The target is a helix-turn-helix domain-containing protein from Streptomycetaceae.

Target sequence: MTFQPEQLIRSAADLAMSLRDLRKRAGLSQIRLAQRCAMSQTKLSNIETGRVSPNLVDVELILRALEASPDVTALKS

Starting nanobody, numbered sequentially along the chain like the target: QVQLVESGGGLVQPGGSLRLSCAASGISLYILAAGWYRQAPGKQRELVARSALRRLKEYADSVKGRFTISRDNDKSTVYLQMNSLKPEDTAVYYCNIYFVNLDTLGTIDSWGQGTQVTVSS

Modelled complex:
């Protein structure tokens, strides 16, 4: 058993991995998420791999797009 | 400096309900993932409930249908609604919040100090 009560501050690379993991858990392809964010798939890929550091606007767009349900909901139109 | 404030624990009779809260303060943040874990004396810490973003993802089998994890990103707060409590739910409950610091865009994995839940007649 491990319990880690201490807070860890992480680098921008950790954000990149976290965004990628969240996208996969949300069931979204890079193409689909990039479309929701009005950014190219290449830019999203570079953000997820840490090659490009996103700015605050990029992060907020990605997180809000990740909170939206996948297309499997009744919201398909 | 992030501070997690846990509340809502205590002593309750079997069949009762409690709502645990875990509020993060001190910085501008966005919760990426959150979870509740519990540890009874002499036992390993175990996952109780976990979510990625706001959608509910995973519950321990022993709590399914009785416990509900939720969160309010605007308040930077994670909740655990515990219904139909049983003596075997007695433990120290810990919240875990993984979030991005919106000022630095770094990520932080933080744990609460724990809150005691005791279910006893």
């Amino acid at each position: 058993m491990t319990f880690q009560p201490e807070q860890l501050i992480r680098s921008a690379a950790d954000l990149a991995m976290s965004l990628r993991d969240l996208r996969k858990r949300a069931g979204l392809s890079q193409i689909r998420l990039a479309q929701r964010c009005a950014m190219s798939q290449t830019k999203l890929s570079n953000i997820e791999t840490g090659r490009v550091s996103p700015n605050l606007v990029d992060v907020e767009l990605i997180l809000r797009a990740l909170e939206a349900s996948p297309d499997v909901t009744a919201l398909k139109s | 400096q992030v501070q997690l404030v846990e509340s809502g624990g205590g002593l309750v009779q079997p069949g009762g309900s409690l709502r645990l809260s875990c509020a993060a303060s001190g910085i501008s943040l966005y919760i990426l993932a959150a979870g509740w874990y519990r540890q009874a004396p002499g036992k390993q810490r175990e996952l109780v409930a976990r979510s990625a973003l706001r959608r509910l993802k995973e519950y321990a089998d022993s709590v399914k249908g009785r416990f509900t994890i939720s969160r309010d990103n605007d308040k930077s707060t994670v909740y655990l609604q515990m219904n139909s409590l049983k003596p075997e739910d007695t433990a120290v409950y810990y919240c875990n919040i993984y979030f991005v610091n919106l000022d630095t865009l770094g990520t932080i994995d933080s744990w609460g100090q724990g809150t005691q839940v005791t279910v006893s007649s």

All structures and outcomes here are computed by a structural model, so the effects are plausible but have not been measured.

The first trial gives the binder proline in place of Ser28 in CDR1, glycine in place of Arg54 in CDR2 and leucine in place of Gly106 in CDR3. Ser28 has no steady contact, Arg54 makes a backbone hydrogen bond to target Glu67, and Gly106 grazes target Arg10. May I ask whether this is bad news for binding?

No, the prediction is good news, and this variant becomes the incumbent. Leu106 packs against target Ile9, Ser11 and Ala12, Gly54 bonds backbone to backbone with target Leu66, and binder Trp111 gains a similar bond with target Glu6. Pro28 stays out of contact. Leucine plausibly covers surface that glycine leaves bare, but the three substitutions share the credit.

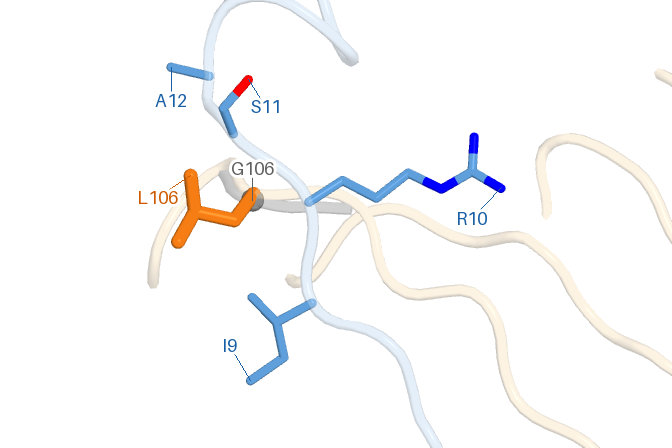
Leucine in place of Gly106 near target Ile9, Arg10, Ser11 and Ala12, with the old side chain gray, the new one orange and target residues blue. These views use one predicted model apiece and draw its polar contacts as dashes; some don't hold up in repeat predictions, and the text doesn't count them.

Binder Leu32 in CDR1 rests on target Leu22 and Leu63, while Leu106 has the contacts just described. Does phenylalanine in place of Leu32, with isoleucine in place of Leu106, strengthen binding?

No, predicted binding gets far weaker, and the model finds no reliable pose. Both substitutions keep a hydrophobic side chain, so shape is the likelier problem: a rigid ring may not fit between the target's helical leucines.

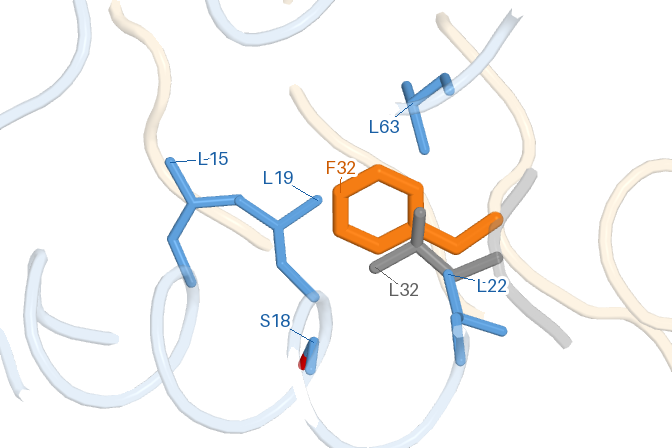
Phenylalanine in place of Leu32, near target Ser18, Leu22 and Leu63.

In CDR3, Tyr98 packs on target Ser18 and hydrogen-bonds to it, and Leu102 touches target Leu56. Is complex formation favoured or disfavoured by arginine in place of Tyr98 and histidine in place of Leu102?

Strongly disfavoured in the model, which cannot place the binder with confidence. Arginine gives up the ring and hydroxyl, and histidine brings polarity to a hydrophobic contact. Either could be responsible.

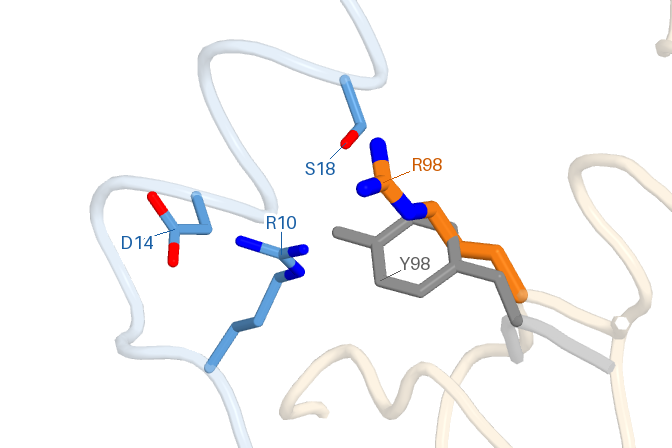
Arginine in place of Tyr98, near target Arg10, Asp14 and Ser18.

Leu53 in CDR2 lies against target Leu22, Leu63, Leu66 and Glu67, while Ser110 in CDR3 only brushes target Glu6 and Gln7. How is binding affected by proline in place of each?

Very negatively, by prediction, with no credible complex. Proline restricts the backbone and lacks an amide hydrogen, so it may distort CDR2 or the stretch of CDR3 that pairs with the target's strand.

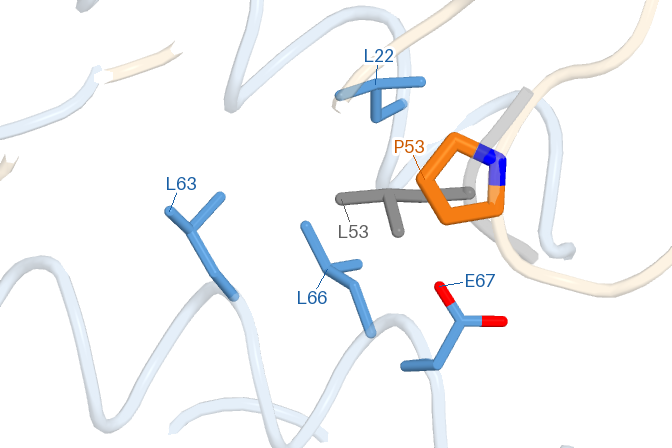
Proline in place of Leu53, overlaid on the earlier pose, with target Leu22, Leu63, Leu66 and Glu67.

The binder's own Leu56, in CDR2, packs on target Arg25, and its Leu102 meets target Leu56. With glutamate in place of binder Leu56 and valine in place of Leu102, does the variant bind less or more avidly than the incumbent?

Far less avidly, the model predicts, and no dependable pose emerges. Glutamate beside arginine looks attractive, but any benefit fails to rescue this pair. Valine may be too short to reach the target from position 102.

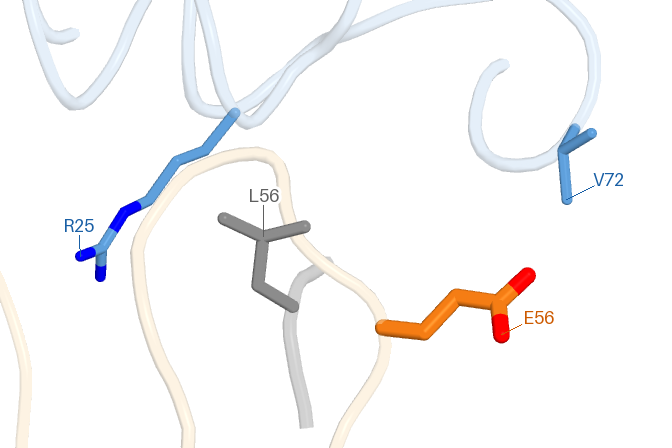
Glutamate in place of binder Leu56, with target Arg25 and Val72.

Arg55 in CDR2 skims target Ser69 and Pro70. Thr107 in CDR3 bonds backbone to backbone with target Arg10 and packs on Leu15. If you don't mind my asking, does glutamine in place of Arg55, with tyrosine in place of Thr107, reduce the binder's hold?

Yes, the predicted hold is greatly reduced and the placement becomes uncertain. Arg55 has little contact to lose, so suspicion falls on tyrosine, whose bulk could push the paired backbones apart.

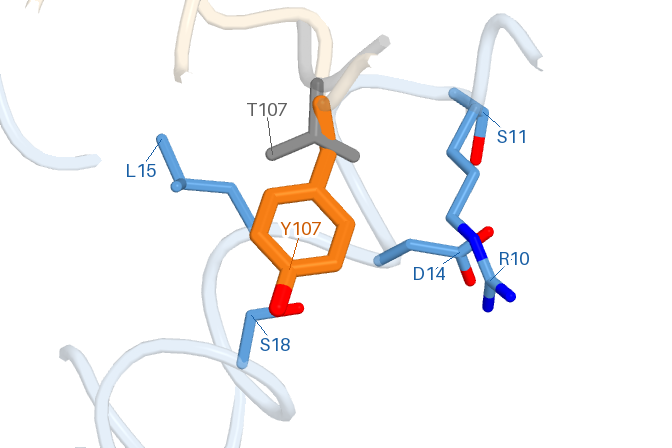
Tyrosine in place of Thr107, near target Arg10, Asp14 and Leu15.

Binder Leu32 and Leu53 both touch target Leu22 and Leu63, with Leu53 also reaching Leu66 and Glu67. Is phenylalanine in place of each bad news for binding?

Yes, the prediction is very bad news, with no trustworthy pose. Two rings may overcrowd the patch these leucines share. Phe32 has now appeared in two poor variants, though never alone.

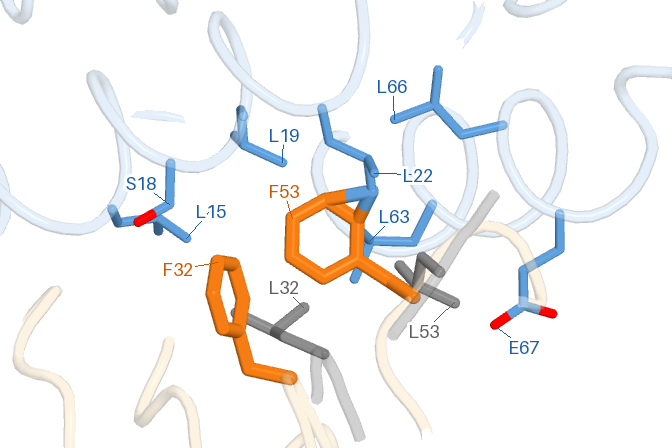
Phenylalanine in place of Leu53 and Leu32, near target Leu22, Leu63 and Leu66.

Tyr30 in CDR1 packs against target Leu63 and Arg64, and Leu105 in CDR3 against target Asn55, Leu56 and Val59. Does glutamine in place of Tyr30, with tyrosine in place of Leu105, strengthen binding?

No, modelled binding gets much weaker, and the binder has no settled position. Glutamine removes a broad packing surface, while tyrosine may be too large for the site that Leu105 occupies.

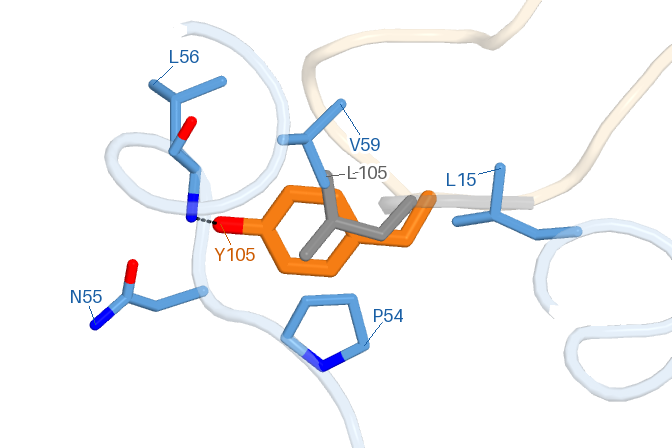
Tyrosine in place of Leu105, near target Asn55, Leu56 and Val59.

Back in CDR2, Leu53 covers the target's leucine patch and binder Leu56 leans on target Arg25. Is the complex favoured or disfavoured by glycine in place of Leu53 and lysine in place of Leu56?

Heavily disfavoured in the prediction, which offers no convincing pose. Glycine removes all side-chain packing at 53 and may loosen the loop. The contribution of lysine cannot be separated from that.

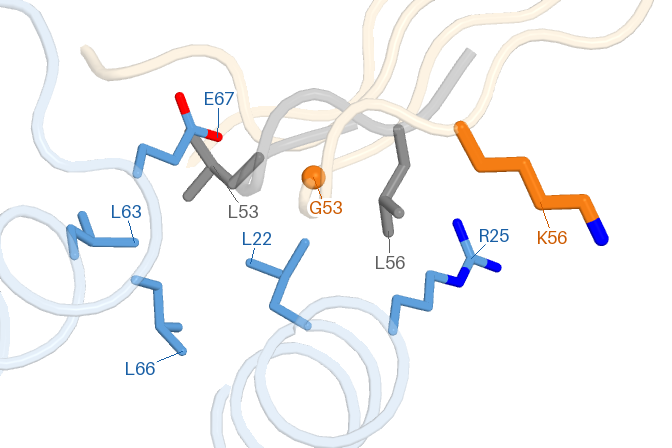
Glycine in place of Leu53 and lysine in place of binder Leu56, near target Leu22, Arg25 and Leu66.

Asp109 in CDR3 makes a backbone hydrogen bond with target Leu8 and a salt bridge with Arg10, while Leu53 sits on the leucine patch. How is binding affected by tryptophan in place of Leu53 and proline in place of Asp109?

Very negatively in the model, leaving no reliable arrangement. Proline cannot form the salt bridge and may disrupt strand pairing, and tryptophan may overfill the patch.

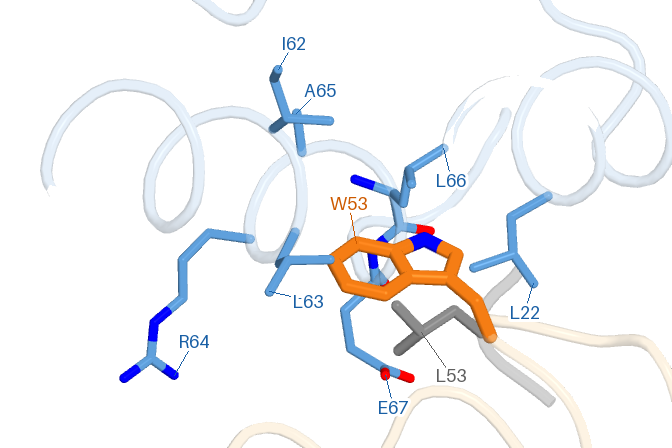
Tryptophan in place of Leu53, overlaid on the earlier pose, near target Leu22, Leu63, Leu66 and Glu67.

Binder Gly54 bonds to the backbone of target Leu66, Leu102 touches target Leu56, and Leu106 covers target Ile9, Ser11 and Ala12. With asparagine in place of Gly54, phenylalanine in place of Leu102 and isoleucine in place of Leu106, is binding less or more avid than the incumbent's?

Less avid, by prediction, though a pose survives. Phe102 spreads over target Leu56, Glu60 and Leu63, but Asn54 trades the backbone bond for packing on target Ala26, and Ile106 packs only on target Arg10. Binder Gln113 also leaves target Pro5. The losses seem to outweigh the extra packing. Since Ile106 permits a pose here, Phe32 looks the likelier problem in the second trial.

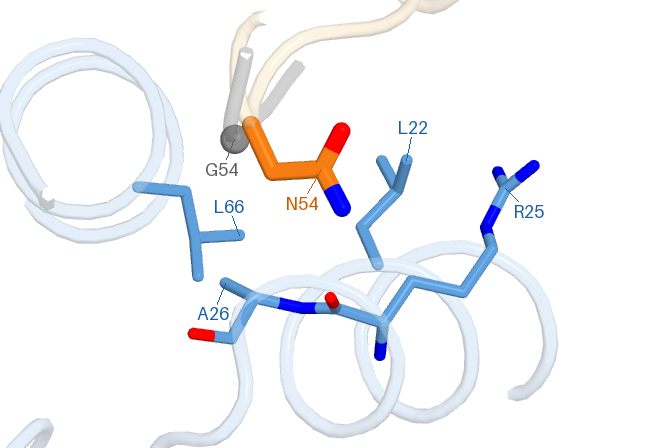
Asparagine in place of Gly54, with target Leu22, Arg25, Ala26 and Leu66.

Binder Leu32 and Leu53 share target Leu22 and Leu63, and Leu105 reaches target Asn55, Leu56 and Val59. Do tyrosine in place of Leu32, glycine in place of Leu53 and glutamine in place of Leu105 reduce the hold?

Yes, the computed hold falls sharply, with no clear docking position. Three hydrophobic contacts change at once, becoming bulkier, absent and polar respectively, so the cause cannot be narrowed to one.

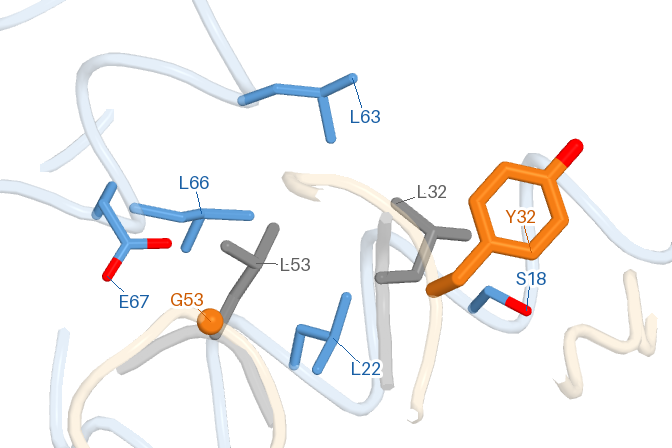
Glycine in place of Leu53 and tyrosine in place of Leu32, overlaid on the earlier pose, near target Leu22, Leu63 and Leu66.

Thr107 lies between the backbone of target Arg10 and the side chain of Leu15, and Leu53 rests on the leucine patch. Would glutamine in place of Leu53, with tryptophan in place of Thr107, be bad news?

Yes, very bad news for predicted binding, and the pose is unresolved. A polar amide probably suits the leucines poorly, and tryptophan, like tyrosine before it, may need more room than position 107 offers.

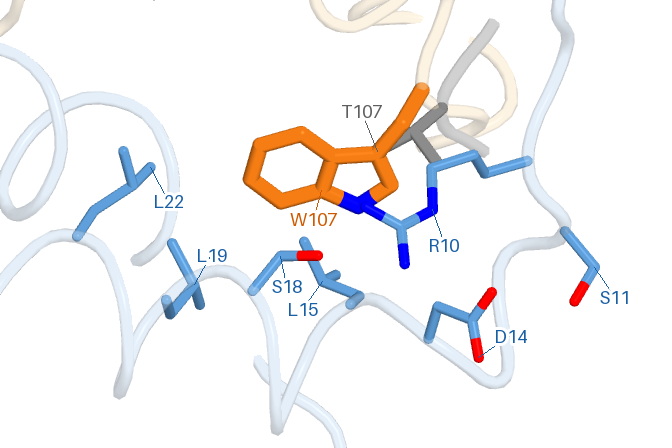
Tryptophan in place of Thr107, near target Arg10, Leu15 and Ser18.

Binder Leu102 and Leu105 both touch target Leu56, with Leu105 also meeting Asn55 and Val59. Does valine in place of each strengthen binding?

No, binding is predicted to be far weaker, without a dependable pose. Valine is hydrophobic but shorter and branched nearer the backbone, which suggests that reach or loop shape matters here.

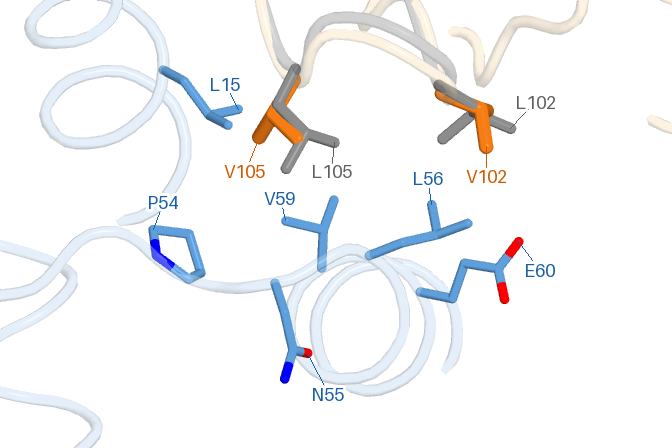
Valine in place of Leu105 and Leu102, overlaid on the earlier pose, near target Asn55, Leu56 and Val59.

Binder Tyr30 rests on target Leu63 and Arg64, and binder Leu56 on target Arg25. Is the complex favoured or disfavoured by aspartate in place of Tyr30 and tyrosine in place of Leu56?

Strongly disfavoured, according to the model, which settles on no pose. Aspartate removes the ring and puts a negative charge near target Glu67, a plausible cause, although this pair alone cannot clear Tyr56.

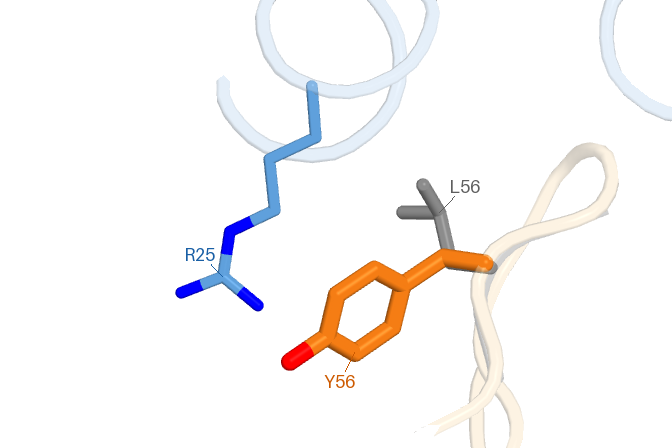
Tyrosine in place of binder Leu56, overlaid on the earlier pose, with target Arg25.

Binder Arg55 has only its light touch on target Ser69 and Pro70, while Ile108 in CDR3 packs on target Gln7 and Ile9. How is binding affected by isoleucine in place of Arg55 and valine in place of Ile108?

Positively, in the prediction, and this variant is the new incumbent. Ile55 grazes target Leu66 and Glu67, Val108 packs on Gln7, and binder Tyr30 gains packing on Glu67. Meanwhile Gly54 loses its bond to target Leu66, and Leu105 leaves target Val59. These mixed changes do not explain the gain.

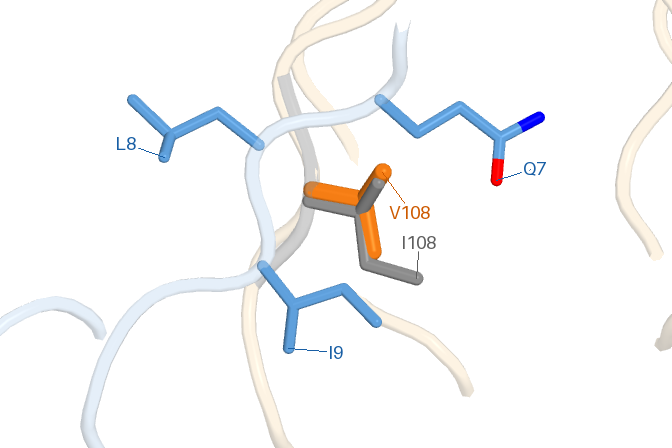
Valine in place of Ile108, with target Gln7, Leu8 and Ile9.

Leu53 now packs on target Leu22, Leu66 and Glu67, and binder Leu56 still meets target Arg25. With valine in place of Leu53 and arginine in place of Leu56, does the variant bind less or more avidly than the incumbent?

About equally avidly, by prediction, so the incumbent stays. Val53 keeps target Leu66 and Glu67 but loses Leu22, Arg56 has no steady contact, and Tyr30 loses its packing on Glu67. Ile55 picks up target Leu22 and Arg25, perhaps compensating. A smaller aliphatic residue at 53 thus seems tolerable in this setting.

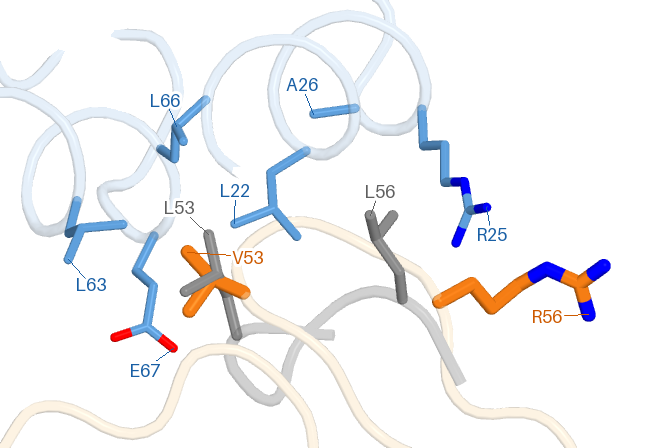
Valine in place of Leu53 and arginine in place of binder Leu56, near target Leu22, Arg25, Leu66 and Glu67.

Ala33 in CDR1 makes no steady contact, and binder Leu56 packs on target Arg25. May I ask whether arginine in place of Ala33, with tyrosine in place of Leu56, reduces the hold?

No, the predicted hold becomes firmer, and both substitutions are kept. Arg33 forms a salt bridge with target Asp21, despite lying near the like charge of Arg25. Tyr56 packs on Arg25, as does Ile55, and Gly54 gains a backbone hydrogen bond to target Glu67. The salt bridge and an aromatic face against arginine could both help, but neither is isolated. Tyr56's presence here also points toward Asp30 as the trouble in their earlier pairing.

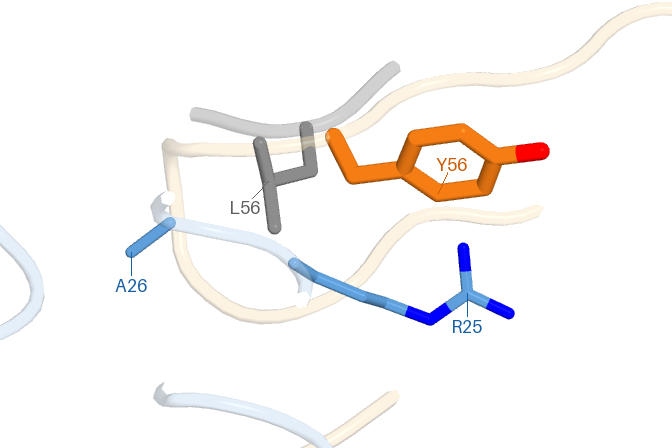
Tyrosine in place of binder Leu56, with target Arg25 and Ala26.

This variant is the best overall, carrying Pro28, Arg33, Gly54, Ile55, Tyr56, Leu106 and Val108. It is predicted to bind far better than the starting nanobody, with moderate confidence in its interface.

Final sequence: QVQLVESGGGLVQPGGSLRLSCAASGIPLYILRAGWYRQAPGKQRELVARSALGIYKEYADSVKGRFTISRDNDKSTVYLQMNSLKPEDTAVYYCNIYFVNLDTLLTVDSWGQGTQVTVSS

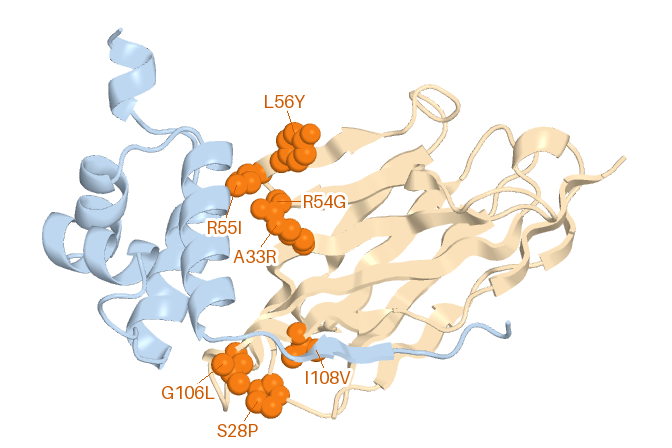
The final complex, with the target pale blue, the binder pale orange and side chains that differ from the start as orange spheres.

What, then, does this target want? The predictions favour a binder that pairs backbones with target Glu6, Leu8 and Arg10 through positions 111, 109 and 107, with a compact threonine at 107 and an aspartate at 109 to meet Arg10. They favour leucines at 102 and 105 against target Leu56, and at 106 against Ile9, Ser11 and Ala12. The patch of target Leu22, Leu63 and Leu66 suits aliphatic side chains at 32 and 53, flanked by Tyr30, while Tyr98 supplies a hydrogen bond to target Ser18. Nearby, the best design offers arginine at 33 to target Asp21, and isoleucine at 55 and tyrosine at 56 to target Arg25.

The predictions discourage rings at 32, 53 and 107, shortening both CDR3 leucines at 102 and 105, polar replacements at 30, 53, 102 and 105, glycine or proline at 53, and proline along the paired strand. Because every trial combines substitutions, each preference at a single position remains an inference.